A protein surface that mixes greasy side chains with charged ones poses a chemical problem: a binder has to cover the former without stripping water from the latter and leaving them unpartnered. The target here was a DUF433 domain-containing protein from Chloroflexota, and the binder was a 65-residue minibinder. Every structure and outcome below reflects a computed view of the interface, not a laboratory measurement.

Target sequence: MELILEKHIERTPEVRSGKPRIAGRRITVSDIIIWHFRMGLSLEEIAVKYDLSLSAVYAAVSYYFDHKDEIDAEIDAGQLFYEEQKQRSPSLLKEARIFVNGY

Starting binder: QYSKAFDETVKIIQEIFETIKVKKEGNLELYKELSDSIKKLLSDEETDILQDLINVFLLEKLKKQ

Co-folded model of the target and the binder:
């Protein structure tokens, strides 16, 4: 079987831990899914802010629905890691100001 | 396996998100600013991991605000 559409999605083990991403960019399918479906941003807004074609953004959405279990598992794993970090004692506000000031 | 700089950066980002209020309209700009800042400090591998984490911090913060 041969694909008749331009290739928009790729993965490379050394980029974003091998996650499916927009070809030539470091923006992953899961980034697009989180921003659009979980945060409620429009696909057009995402395309403008990151200088992506609508074709690439819609290809990411298409890829998601064809690989939904995989991408949902990626997002869930990130949320589990966040919960583990949240249980640690938070750093002091002083350290946050150092980071914001470019340290 | 992660550098000291990575561990410190995670803690700082955690504190930022515990301290600030995140708005829907500004969250992509916040993601970009944090991502650009950490690229100056961390390896590409460490940066990739933190970018995933920043998305989760944003999402969880928006859910709870």
């Amino acid at each position: 079987m041969e694909l008749i559409l331009e290739k928009h999605i790729e993965r490379t083990p050394e980029v974003r831990s091998g996650k499916p991403r927009i070809a030539g960019r470091r923006i992953t399918v899961s980034d697009i899914i989180i921003w659009h479906f979980r945060m409620g941003l429009s696909l057009e807004e995402i395309a403008v802010k990151y200088d992506l074609s609508l074709s690439a953004v819609y290809a990411a959405v298409s890829y998601y629905f064809d690989h939904k279990d995989e991408i949902d598992a990626e997002i869930d794993a990130g949320q589990l890691f966040y919960e583990e970090q949240k249980q640690r004692s938070p750093s002091l506000l002083k350290e946050a100001r150092i980071f914001v000031n470019g340290y | 396996q992660y550098s000291k700089a990575f561990d410190e950066t995670v803690k700082i980002i955690q504190e930022i998100f515990e301290t600030i209020k995140v708005k829907k309209e500004g969250n992509l700009e916040l993601y970009k600013e944090l991502s650009d800042s950490i690229k100056k400090l961390l390896s590409d591998e460490e940066t990739d991991i933190l970018q995933d984490l920043i998305n989760v911090f944003l999402l969880e913060k928006l859910k709870k605000q």

Trial 1 paired E18N with D48E, which was predicted to be detrimental to binding. Binder position 18 in helix 1 lost its charge, and position 48 in helix 3 gained a methylene. Neither the start nor the variant docked reliably, so no contact explained the decline.

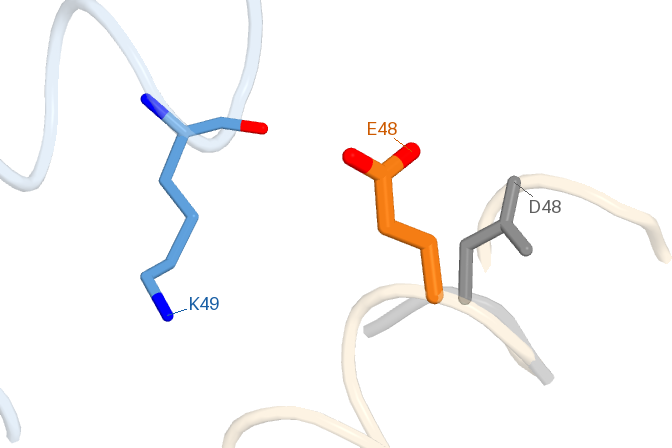
D48E near target Lys49, with the old binder laid onto the new pose; in close-ups the old side chain is gray, the new one orange and target residues blue. Each close-up shows one of several predicted models, with close polar atoms joined by dashes; the text follows the consensus of the predictions, so the two can differ.

Trial 2, T19I with F57Y, came back with predicted affinity down. Helix 1 lost a hydroxyl and helix 3 gained one, but the binder's placement remained uncertain.

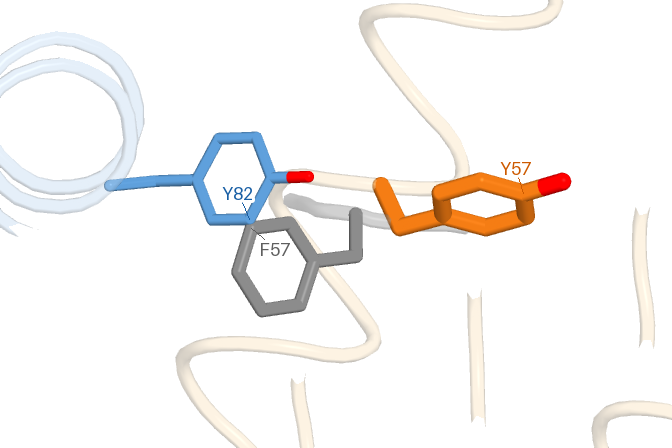
F57Y with target Tyr82.

With V56A and E60F introduced in trial 3, predicted affinity held about steady. Trimming a valine and exchanging an acid for a ring in helix 3 yielded no dependable pose.

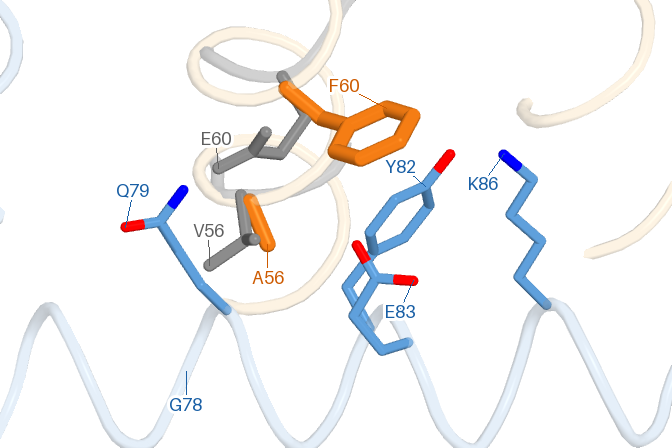
V56A and E60F with target Gly78, Gln79, Tyr82 and Lys86.

Under D52W and K64Y, in trial 4, the modelled interaction was disfavoured. Aromatics replaced charges in helix 3, again without a trustworthy interface to interpret.

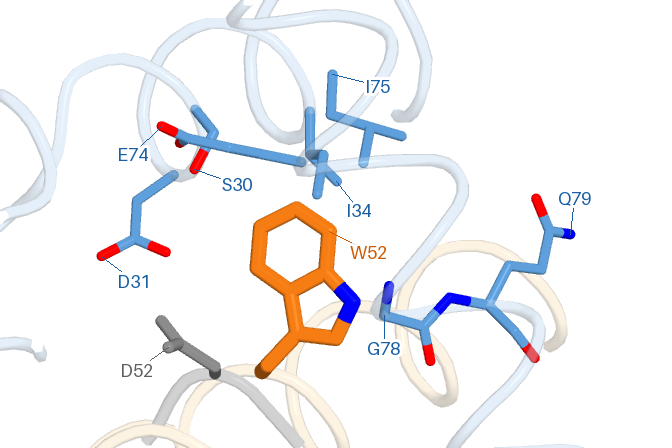
D52W with target Asp31, Ile34, Gly78 and Gln79.

For predicted binding, trial 5's I16L and V56N were roughly neutral. Binder Leu16 made no consistent contact, while Asn56 hydrogen-bonded to the backbone of target Gly78 and Gln79 and rested against Gln79 and Tyr82. These contacts brought no clear gain, so the start remained the current lead.

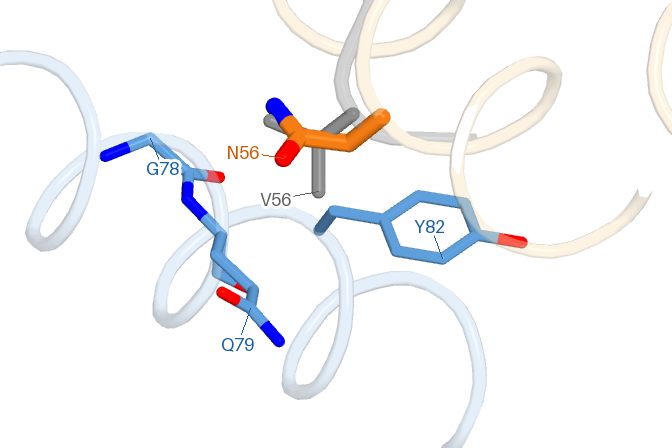
V56N with target Gly78, Gln79 and Tyr82.

Trial 6, E25S with N27G, sent predicted affinity up, and this variant became the current lead. It had a defined pose, yet Ser25 and Gly27 in helix 2 only grazed target Leu41 and Met39, respectively. Smaller side chains may have let the helix settle, although such faint contacts explained little.

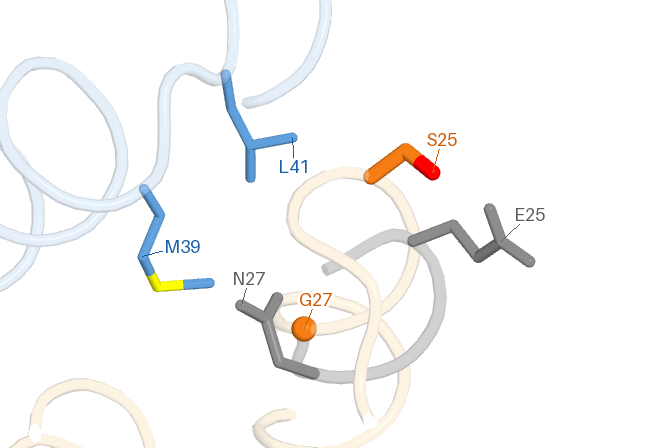
E25S and N27G with target Met39 and Leu41.

With L28V, K32F and D48W in trial 7, predicted affinity fell sharply and the pose became unreliable. Binder Leu28 had nestled among target Trp35, Leu41, Ile46, Lys49 and Tyr50, with Lys32 against Lys49 and Tyr50. Binder Asp48 had hydrogen-bonded to the target's Arg16 backbone and formed a salt bridge with its Arg26. Valine reaches less far than leucine and tryptophan cannot pair charges, so either could have contributed, as could the ring at position 32.

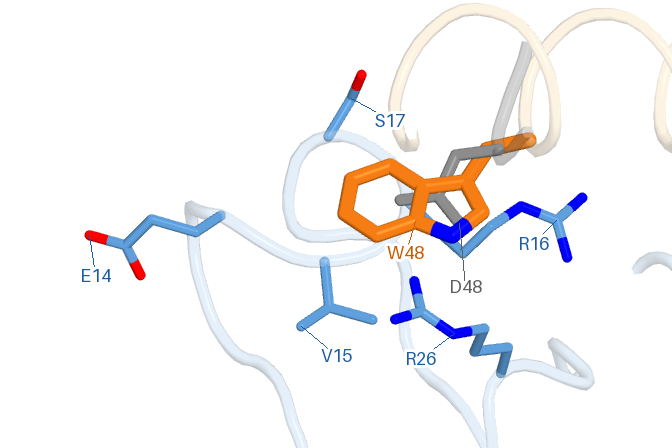
D48W with target Arg16, Ser17 and Arg26.

Under trial 8's Y31K and D52E, the modelled interaction was strongly disfavoured, leaving no credible pose. Binder Tyr31 had lain against target Trp35 and Tyr50, where lysine would offer no flat ring. Binder Asp52 had formed salt bridges with target Arg16 and Lys19 while sitting near the target's Asp31. Glutamate kept the charge, but its extra length might have misplaced it.

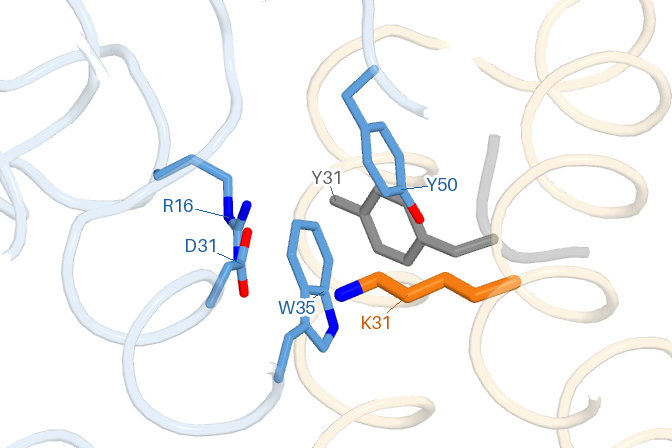
Y31K with target Arg16, Asp31, Trp35 and Tyr50.

In trial 9, G27Y and I49Q were predicted to be highly beneficial, and both entered the current lead. Binder Tyr27, like the glycine before it, scarcely brushed target Met39. Gln49 packed against target Phe81, whereas isoleucine had found no lasting partner. Elsewhere, binder Phe6 reached Phe81, and Lys24 met target Leu41 and hydrogen-bonded to the Met39 backbone. The gain may therefore have come from better seating of the whole binder.

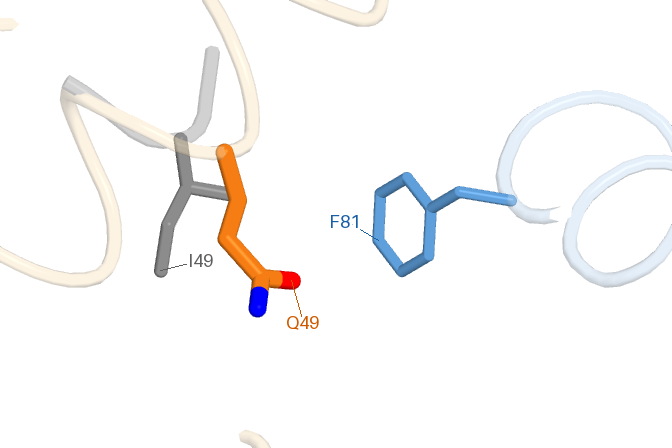
I49Q with target Phe81.

Trial 10 combined F6T, Q14V and E60I, and predicted affinity was far down. The binder's Phe6 had touched target Phe81, its Gln14 had hydrogen-bonded to Ser89, and its Glu60 had leaned on Tyr82. No reliable pose survived, perhaps because the shorter, branched replacements could not reproduce this combination of packing and polar contact.

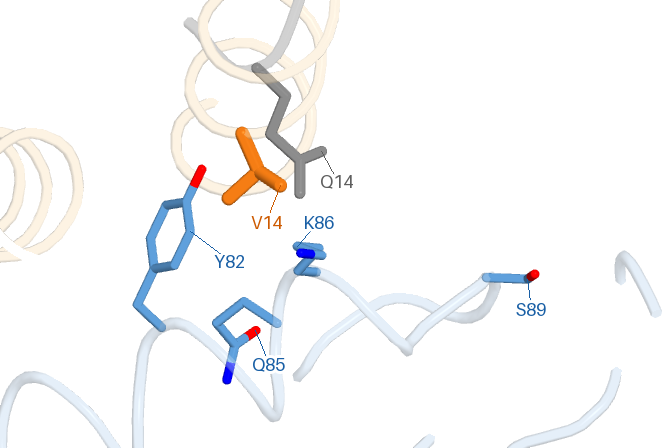
Q14V with target Tyr82, Gln85, Lys86 and Ser89.

With F6I and N55Y in trial 11, predicted affinity dropped steeply and docking became uncertain. The ring facing target Phe81 was again removed. Binder Asn55 had hydrogen-bonded to target Asp31 and Trp35 while touching Ile34, and a much larger tyrosine probably could not keep that geometry.

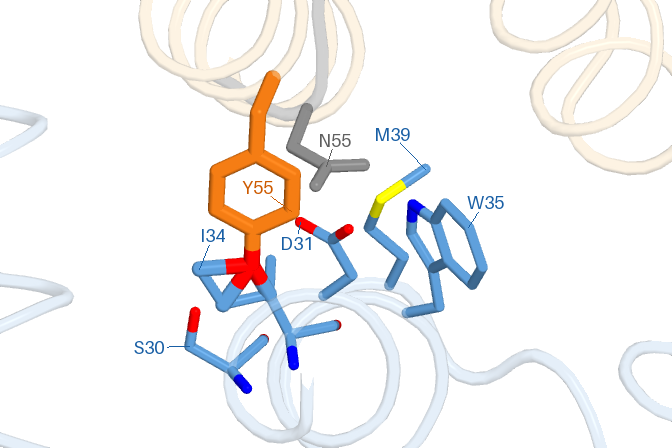
N55Y with target Asp31, Ile34 and Trp35.

Under Y27D, L28T and Q49I, in trial 12, the modelled interaction was heavily disfavoured and lost its defined pose. Position 27 had been marginal to the interface, while restoring isoleucine at 49 removed the glutamine that met target Phe81. Threonine took away Leu28's broad packing around target Trp35 and Tyr50. As in trial 7, shortening this leucine was a plausible cause, though it was never tested alone.

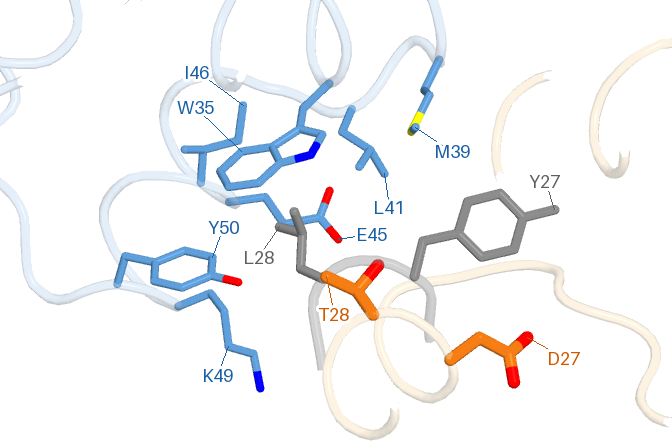
Y27D and L28T, laid onto the earlier design's pose, with target Trp35, Met39, Leu41, Ile46 and Tyr50.

For binding, trial 13's Q51F and L58I were predicted to be very detrimental. Binder Phe51 still lay against target Arg16 but lacked glutamine's hydrogen bond to Arg26, and Ile58 kept leucine's contact with target Met39. Some packing was gained elsewhere, but binder Phe6 left target Phe81. A wholly nonpolar ring may have suited the arginines poorly, although the local changes seemed modest for so large a decline.

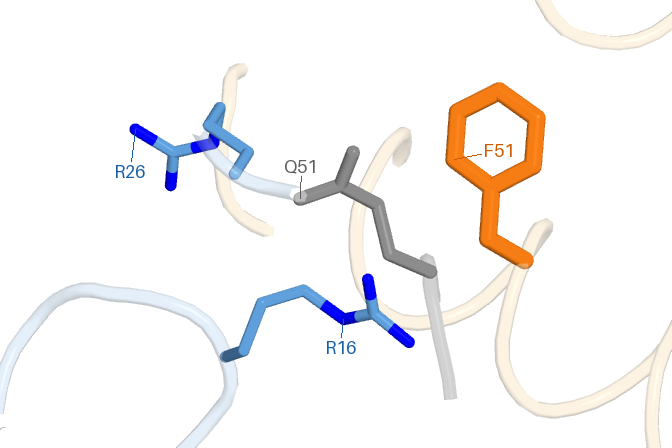
Q51F with target Arg16 and Arg26.

Trial 14, V56N with E60D, moved predicted affinity up, and both joined the current lead. Valine had merely packed against target Gly78, Gln79 and Tyr82; Asn56 retained the Gln79 and Tyr82 contacts and hydrogen-bonded to the Gly78 backbone. Binder Asp60 kept glutamate's contact with Tyr82, adding a hydrogen bond to it and a salt bridge to target Lys86. These polar pairings plausibly outweighed the bonds binder Asp48 lost to target Arg16 and Arg26. V56N had brought no clear gain in trial 5, so any benefit from it probably depended on context.

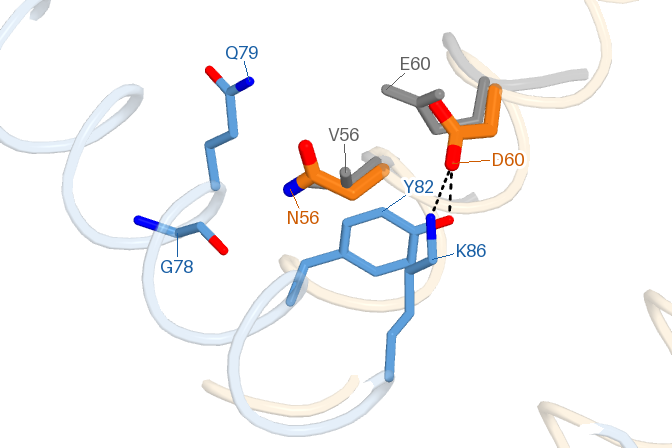
V56N and E60D with target Gly78, Gln79, Tyr82 and Lys86.

With K39P, Q51H and F57Q in trial 15, predicted affinity rose, and all were carried forward. Lys39, in a binder loop, had sat against the like-charged target Arg26; proline made no persistent contact and presumably relieved that repulsion. Binder Gln57 stayed against target Tyr82, as phenylalanine had. His51 packed on target Arg16 but gave up glutamine's hydrogen bonds to Arg16 and Arg26, so losing such bonding was unlikely to be the whole explanation for trial 13. Some salt bridges elsewhere also disappeared, leaving the contacts only a partial account of the gain.

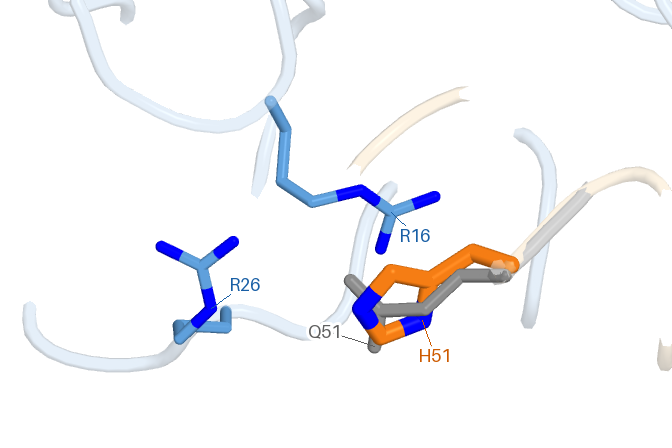
Q51H with target Arg16 and Arg26.

Under L59W and L62W, in trial 16, the modelled interaction was strongly disfavoured. Both tryptophans still touched target Met39, and Trp59 kept target Arg38, but leucine's contact with Ile34 was gone. Binder Lys24 and Leu58 also lost their hold on Met39, suggesting that the bulky rings had pushed the binder away.

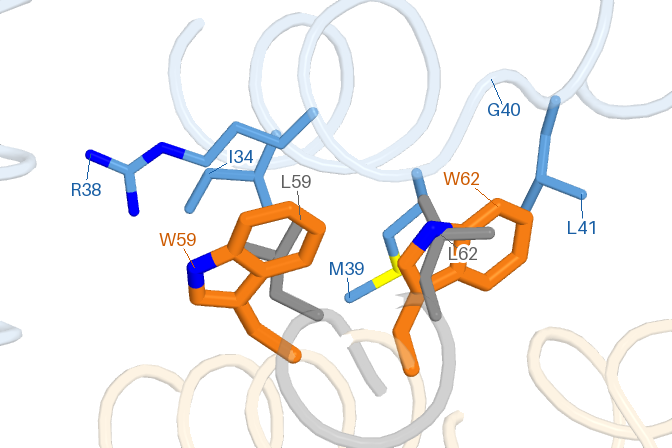
L59W and L62W with target Ile34, Arg38, Met39 and Leu41.

The best design was therefore that of trial 15, carrying E25S, N27Y, K39P, I49Q, Q51H, V56N, F57Q and E60D. It had a confident modelled interface and was predicted to bind far better than the start.

Final binder: QYSKAFDETVKIIQEIFETIKVKKSGYLELYKELSDSIPKLLSDEETDQLHDLINNQLLDKLKKQ

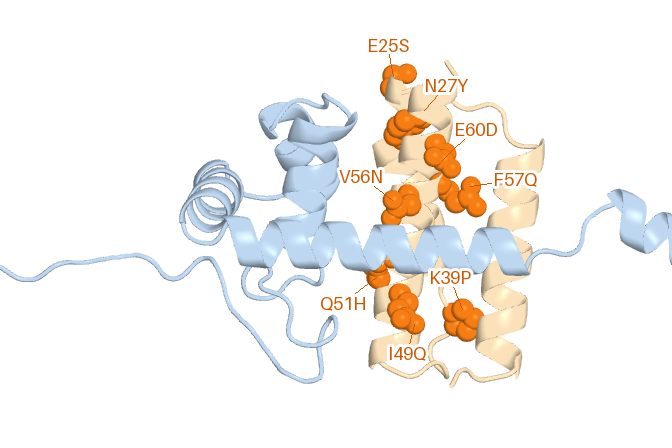
The final complex, with the target pale blue, the binder pale orange and side chains differing from the start as orange spheres.

Because replacements always came in groups, the preferences at individual positions remained inferences. The predictions favoured leucine at binder position 28 and tyrosine at 31 against the target's Trp35 patch, and leucines at 58, 59 and 62 around its Met39. At target Phe81, they favoured binder Phe6 and Gln49.

Polar positions appeared to need compact, well-matched partners: binder Asn55 for target Asp31 and Trp35, Asn56 and Asp60 along the target helix bearing Tyr82 and Lys86, and Asp48 and Asp52 facing the basic loop around target Arg16 and Lys19. The predictions argued against shortening binder Leu28, removing the rings at 6 and 31, putting bulky aromatics in place of these polar residues or the leucines at 59 and 62, and, more tentatively, leaving a positive charge beside target Arg26.